# Designing a minibinder against the lipoprotein Blc

How does a small protein settle onto a surface that mixes aromatic rings, charged side chains and polar backbone? Covering a greasy group is usually favorable, but covering a polar one strips away its water, a cost that a new partner has to repay. The target posing this problem is Blc, an outer membrane lipoprotein from Gammaproteobacteria.

Target sequence: MRHILNGNLQIILLFFILSGCTSKPETVLPVTNFSLDSYLGVWHEIARIDNRFERGLTDVTATYANRNDGGIEVLNRGYHLESNQWKEATGKAYFLEDQSIGHLKVSFFGPFYSSYLIFEYSEGSYAYVTGNSYEYLWLLSRTKVVSKTVIDKFISKANSLGFDTSKLIYNASYFDQKPTLSGEELL

Starting binder: MPGAYMPFEPKQFLKLPKEEAAEVLNEQLTSALSFFLEYLKEEIEEDPDDEQSIYYYNRVYDILERRAQ

This is the structural model for those sequences.
């Protein structure tokens, strides 16, 4: 009796942990033309909806490389202004479906995964990324500086899907060339 | 994932039974534990009576201290 109940609890807990890796905003669909080879290397975070784990960070980058196990190695770096230190996090990511579909799971902590969903992708240029909910939104770019048109298209697309783009903040390096947008300026 | 994004892993971890949680902590990279220690410190600063965060702060601190020896 006790083994059966404990076994059921273990199964329920495992399903709960795994179910978090497929969540997404209901209006958002992943790209179907994704190319992993063209996504590897360094991406600059141009804009984000601020989240607890990036609060106070500037000059944020994400670097992706192949892993020997068929997954993706993730190295995130950001400069923490208040402490005058670089922060790093290393993680791993795997596709949830075929590699042409931009919906992945990512982990920075043990067996726990979160959703990583690419919903716009311009090979070698920019990517729009969300996570488990509308509280997560990123504009990534191969370059530190992007045009006003890139920013405007990003904001327009995100608004149309239901993101609150008034919550966007921008990377400090973008500040020197920032466009006239409705997005929130970095302090 | 851009930045040091970890929005759901601390909450999912905190639901584990303590014995299972101890095994998970011992398997983490030192850099992941350092990040988690800072997360727990912020939880405690917001709520000094958060017994769960205090418990895990001490568990993570002990692991990091042993690894530094």
């Amino acid at each position: 009796m006790r083994h059966i109940l404990n076994g059921n609890l273990q199964i329920i807990l495992l399903f709960f942990i795994l179910s978090g890796c497929t969540s997404k905003p209901e209006t958002v669909l992943p790209v179907t033309n994704f190319s992993l080879d063209s996504y590897l290397g360094v991406w600059h975070e141009i804009a984000r909806i601020d989240n607890r784990f990036e609060r106070g960070l500037t000059d944020v980058t994400a670097t992706y490389a192949n892993r020997n196990d068929g997954g993706i190695e993730v190295l995130n770096r950001g400069y923490h202004l208040e402490s005058n230190q670089w922060k790093e996090a290393t993680g791993k990511a795997y596709f949830l479906e075929d590699q042409s579909i931009g919906h992945l799971k990512v982990s920075f902590f043990g067996p726990f995964y979160s959703s990583y969903l690419i919903f716009e992708y311009s090979e070698g240029s920019y990517a729009y990324v969300t996570g488990n909910s509308y509280e997560y939104l990123w504009l990534l770019s191969r370059t530190k500086v992007v045009s006003k048109t890139v920013i405007d298209k990003f904001i327009s697309k995100a608004n149309s899907l239901g993101f609150d783009t008034s919550k966007l903040i921008y990377n400090a390096s973008y500040f020197d060339q920032k466009p006239t947008l409705s997005g929130e300026e970095l302090l | 994932m851009p930045g040091a994004y970890m929005p759901f892993e601390p909450k999912q971890f905190l639901k584990l039974p303590k014995e299972e949680a101890a095994e998970v902590l011992n398997e983490q990279l030192t850099s992941a534990l350092s990040f988690f220690l800072e997360y727990l410190k912020e939880e405690i600063e917001e709520d000094p009576d958060d017994e769960q965060s205090i418990y895990y702060y001490n568990r993570v601190y002990d692991i990091l201290e042993r690894r530094a020896q």

All structures and binding changes here come from a model's prediction of each variant's interface, not from measurement. Each trial makes one replacement in the binder and is compared with the baseline, the best design up to that point.

## The first helix and the target's phenylalanines

What does E to Q at position 9 do? It is expected to make no real difference, so the starting design remains the baseline. The replacement removes a negative charge while keeping the side chain's shape. The binder cannot be placed reliably on the target with either residue, leaving no contacts to compare.

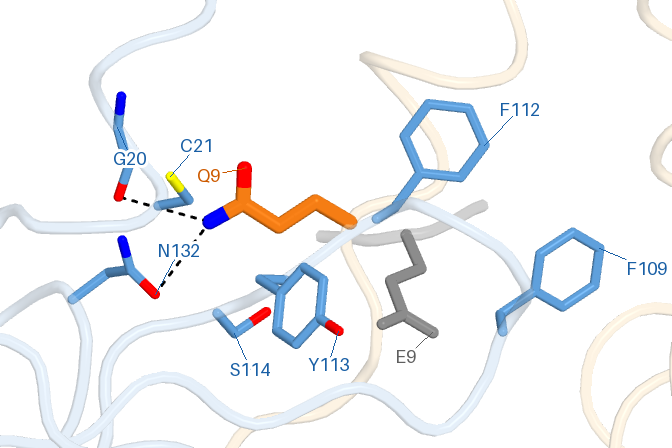
E to Q at position 9, with the old side chain in gray, the new one in orange and target residues, including F109, F112 and S114, in blue. In every panel, a dashed line is a polar contact in that particular model; the discussion ignores those that don't recur across predictions.

How does P to F at position 10 fare? This replacement is expected to help greatly, and it enters the baseline. With proline the binder has no dependable placement, whereas phenylalanine rests against the target's F53 and F109. A cluster of aromatic rings plausibly anchors the binder, and removing proline may also free the local backbone.

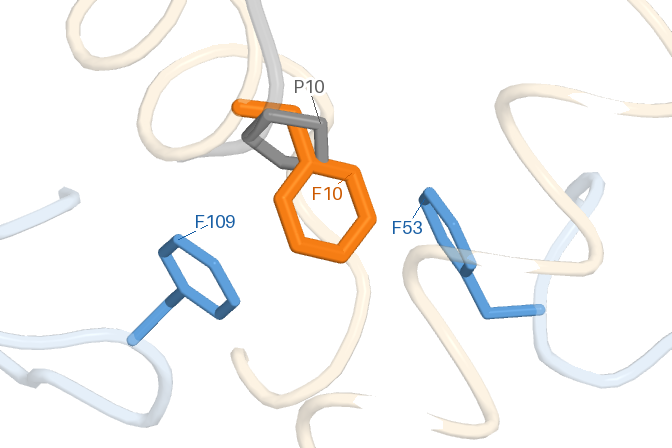
P to F at position 10, with target residues F53 and F109.

## The third helix and a connecting loop

What comes of E to Q at position 43? Predicted binding stays about level, and the baseline keeps glutamate. In the binder's third helix, E43 forms a salt bridge with the target's R52, which neutral glutamine only grazes. The binder's Y39 also loses its backbone hydrogen bond to R52. Neither interaction appears essential.

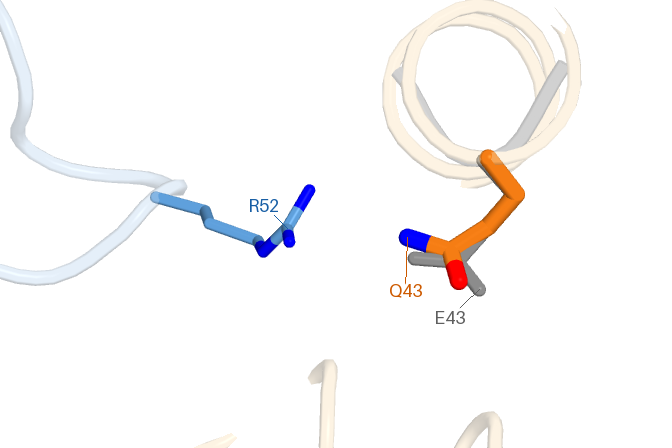
E to Q at position 43, with target residue R52.

And L to Y at position 16? It is expected neither to help nor to hurt, so leucine stays. Both side chains reach from a binder loop to the target's F112, suggesting that an aliphatic group serves here as well as a ring. A new contact between binder F8 and target N132 brings no evident benefit.

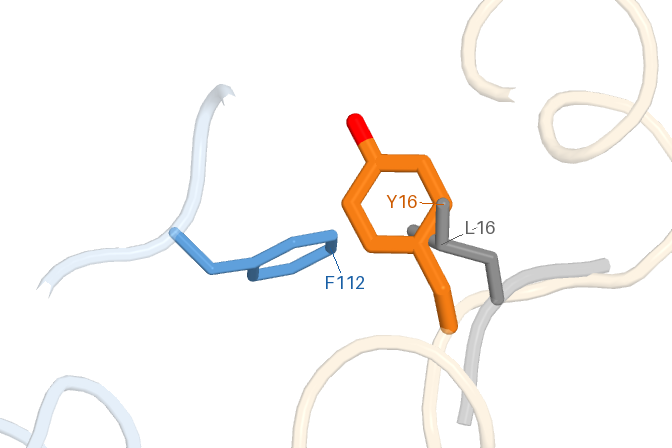
L to Y at position 16, with target residue F112.

What happens with Y to R at position 39? It is expected to hurt badly and is dropped. This third-helix tyrosine lies against the target's R52 and hydrogen bonds to it through its own backbone. With arginine, the binder's placement becomes uncertain. Repulsion between two positive side chains is a reasonable guess at the cause.

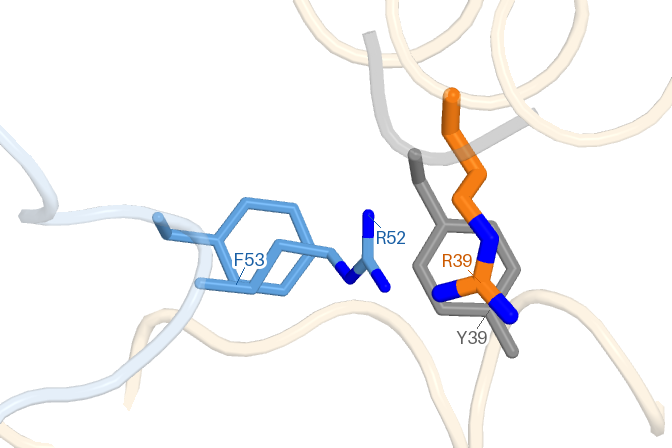
Y to R at position 39, with target residues R52 and F53.

How does the binder take A to W at position 32? The expectation is that it hurts severely, and alanine is retained. Its methyl group, also on the third helix, touches the target's F109, while the tryptophan variant yields no trustworthy arrangement of the complex. There is probably too little room for such a large side chain.

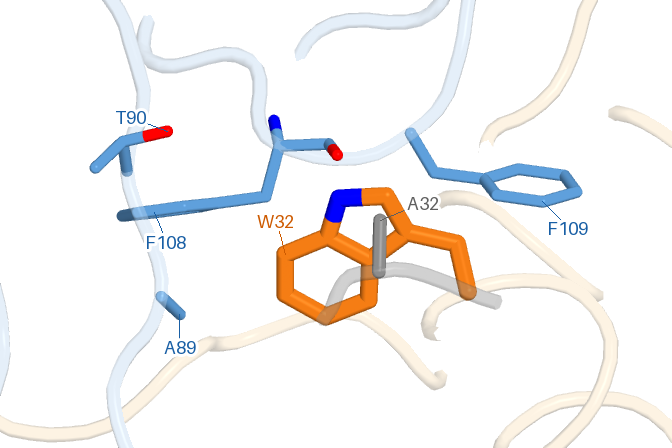
A to W at position 32, with target residues A89, T90, F108 and F109.

## The first helix beside the target's F109 loop

What is the effect of F to K at position 10? Lysine is expected to hurt a great deal, leaving the baseline as it is. Phenylalanine sits against the target's F53 and F109, and with lysine the binder has no reliable position. A flexible, charged side chain seems a poor partner for those nonpolar rings.

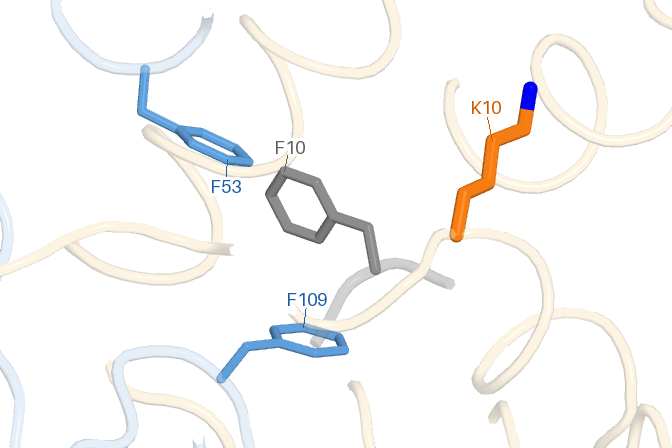
F to K at position 10, with target residues F53 and F109.

What does E to Q at position 9 do in the current baseline? It is expected to help, and it is carried forward. Glutamate already hydrogen bonds to the backbone of the target's F108 and F109. Glutamine keeps those bonds and the contact with target F112, and adds bonds to the target's V106 backbone and S114. The binder's N-terminal contacts shift too.

An amide can both donate and accept hydrogen bonds, which likely suits this stretch of backbone. The same replacement makes no difference in the starting design, so its value apparently depends on the binder's F10 first settling the complex.

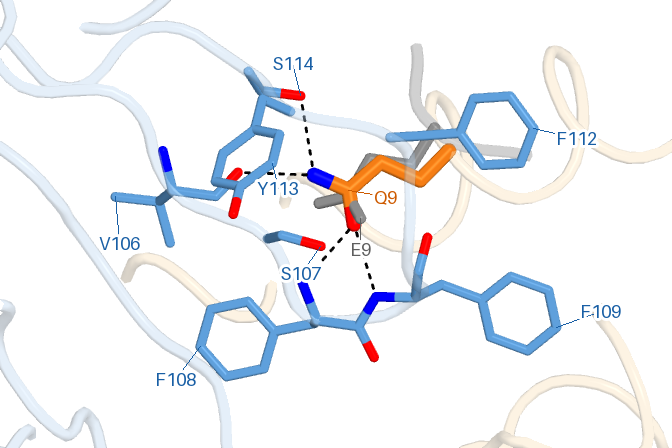
E to Q at position 9, with target residues including V106, F108, F109 and S114.

## Binder rings along the target's strands and loops

What follows from F to S at position 35? Little change in binding is expected, and the baseline keeps phenylalanine. From the third helix, the ring touches the target's F53, K87, E88 and A89, while serine only brushes E88. Broad as it is, this packing seems to contribute little by itself.

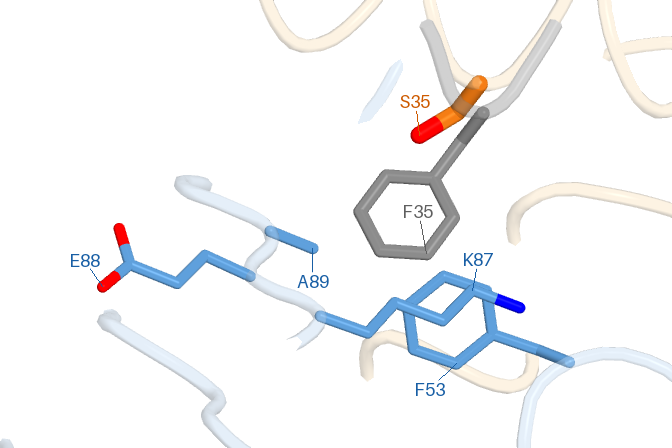
F to S at position 35, with target residues F53, K87, E88 and A89.

How about Y to F at position 5? Removing the hydroxyl is expected to help, and this variant becomes the baseline. The first-helix tyrosine lies against the target's V106, S114, S115, G131 and Y136, with a hydrogen bond to the S115 backbone. Phenylalanine gives up the bond, keeps those neighbors and also reaches the target's Y116 and W138. A better nonpolar fit may outweigh the lost bond.

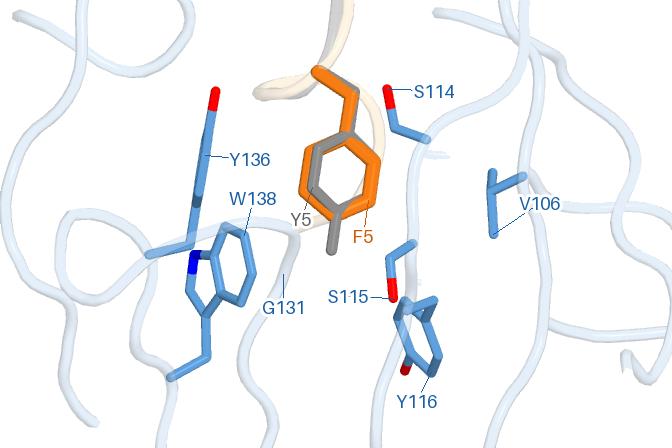
Y to F at position 5, with target residues including V106, S115, Y116 and W138.

What does F to Y at position 10 bring? It is expected to hurt sharply, so phenylalanine stays. In this baseline the ring touches the target's F109, and tyrosine touches both F109 and F53, with mixed gains and losses near the binder's N-terminus. These contacts do not explain so large a drop, though the cost of burying a hydroxyl is one possibility.

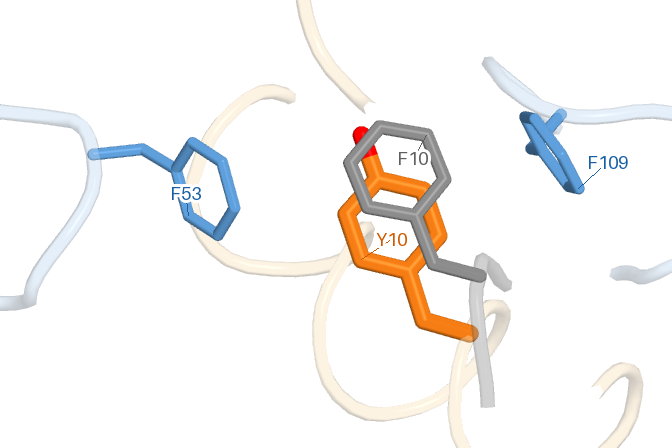
F to Y at position 10, with target residues F53 and F109.

And F to Y at position 35? Here the hydroxyl is expected to help, and tyrosine joins the baseline. The ring keeps its contacts with the target's F53, K87, E88 and A89, and a hydrogen bond forms to the E88 backbone. Since serine does about as well as phenylalanine, the benefit may lie in holding a hydroxyl far enough out to make that bond. The binder's M1 also moves onto the target's Y116, V129 and W138, which could contribute.

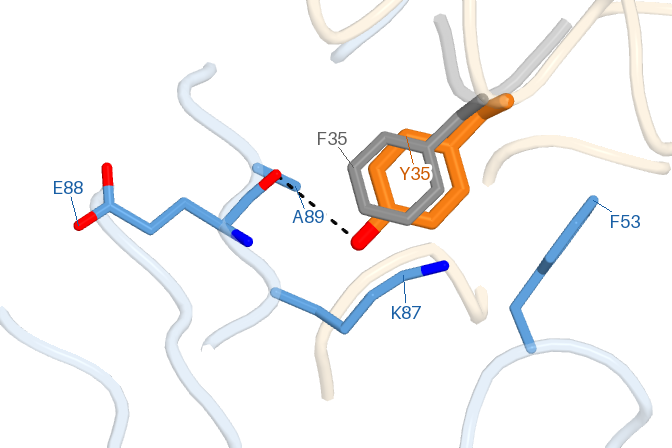
F to Y at position 35, with target residues F53, K87, E88 and A89.

## The first helix around the target's S114

Where does F to L at position 5 lead? Leucine is expected to hurt and is not kept. Like phenylalanine, it touches the target's S114 and W138 and bonds to S114 through its own backbone. It picks up target Y136 but misses V106, F108 and Y116, and the binder's M1 changes partners. Being nonpolar seems insufficient without the ring's reach and flat shape.

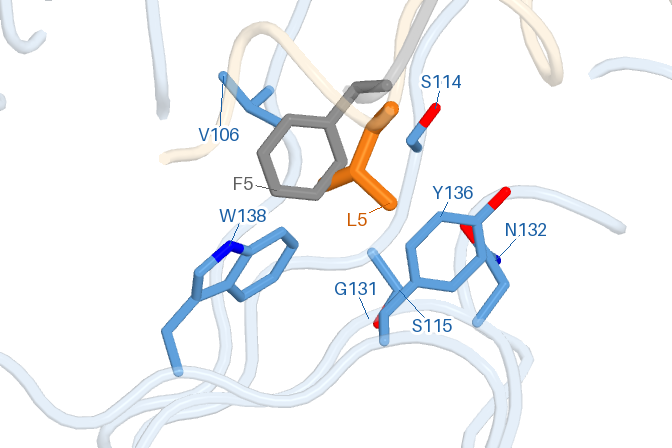
F to L at position 5, with target residues including V106, S114, Y136 and W138.

What about F to Q at position 5? This too is expected to hurt, and the baseline stands. Glutamine hydrogen bonds to the backbone of the target's S115 and N132, but loses the ring's contacts with V106, F108, Y116 and W138. The new bonds apparently fail to repay the lost packing.

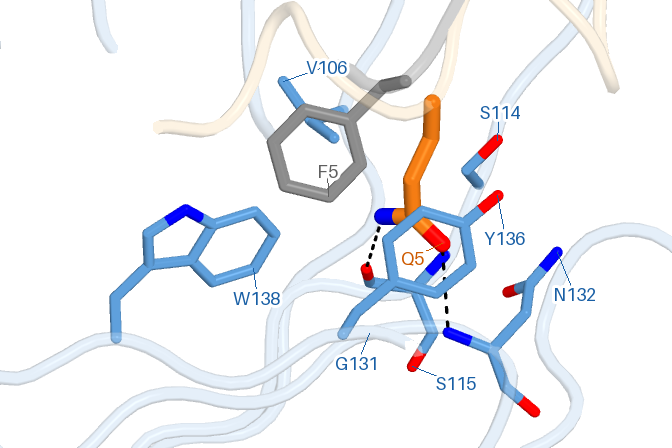
F to Q at position 5, with target residues including S114, S115, N132 and Y136.

How does F to E at position 5 turn out? It is expected to hurt heavily and is set aside. Glutamate forfeits the same nonpolar contacts, lying against the target's S114, G131 and Y136 and bonding to the N132 backbone. Putting a charge in these partly greasy surroundings probably explains why it fares worse than glutamine.

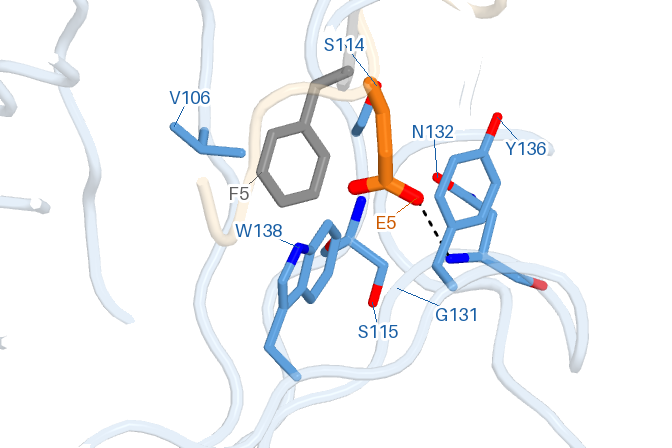
F to E at position 5, with target residues including S114, G131, N132 and Y136.

What results from F to E at position 8? Binding is expected to be much the same, so the baseline retains phenylalanine. The ring leans on the target's G20, S114 and N132, whereas glutamate hydrogen bonds to S114, N132 and Y136. Binder Q12 also gains a bond to the backbone of target Y113. At this position, polar bonds seem able to stand in for packing.

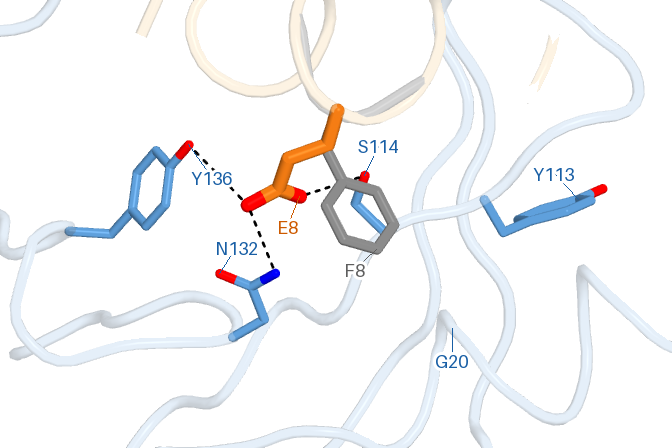
F to E at position 8, with target residues G20, Y113, S114, N132 and Y136.

What happens with F to Y at position 5? Restoring the original residue is expected to hurt greatly, and phenylalanine remains. Tyrosine still touches the target's V106 and W138 and bonds to the backbone of S115 and T130, but it loses F108 and Y116. The binder's M1 also leaves the target's Y116, V129 and W138. Satisfying the hydroxyl may pull the ring out of its preferred seat.

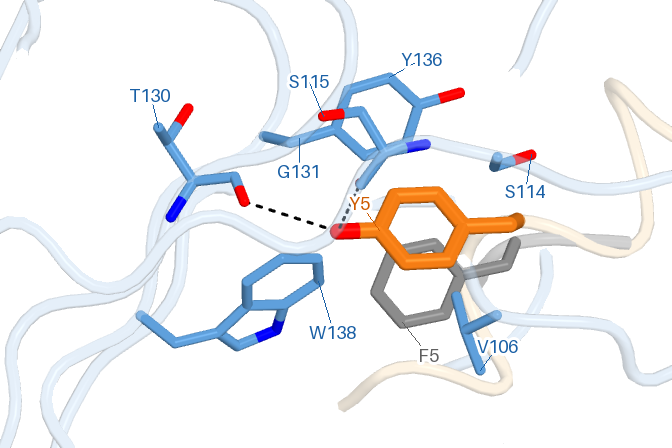
F to Y at position 5, with target residues including V106, S115, T130 and W138.

## The whole interface

The best design overall carries Y to F at position 5, E to Q at position 9, P to F at position 10 and F to Y at position 35. It is predicted to bind far better than the start, with a confidently modelled interface.

Final binder: MPGAFMPFQFKQFLKLPKEEAAEVLNEQLTSALSYFLEYLKEEIEEDPDDEQSIYYYNRVYDILERRAQ

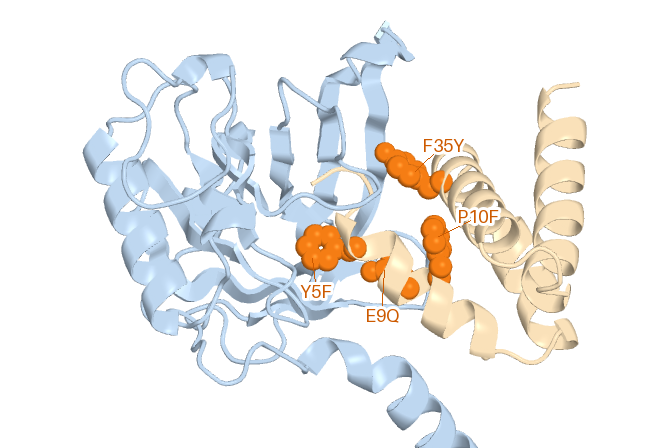
The final complex, with the target in pale blue, the binder in pale orange and the side chains that differ from the start as orange spheres.

What does this target want from a binder? The predictions favor a first helix with phenylalanine at position 10, against the target's F53 and F109, and another at position 5, among the target's V106, F108, Y116 and W138. They also favor hydrogen bonds to the target's backbone from glutamine at position 9 and tyrosine at position 35. Binder positions 8, 16 and 43 look more forgiving, though each is tested with only one alternative.

The predictions argue against lysine or proline at position 10, leucine, glutamine or glutamate at position 5, and even tyrosine at either. They also disfavor a bulky tryptophan at position 32 and an arginine at position 39, next to the target's R52. Added hydrogen bonds appear to pay only where the important nonpolar packing survives.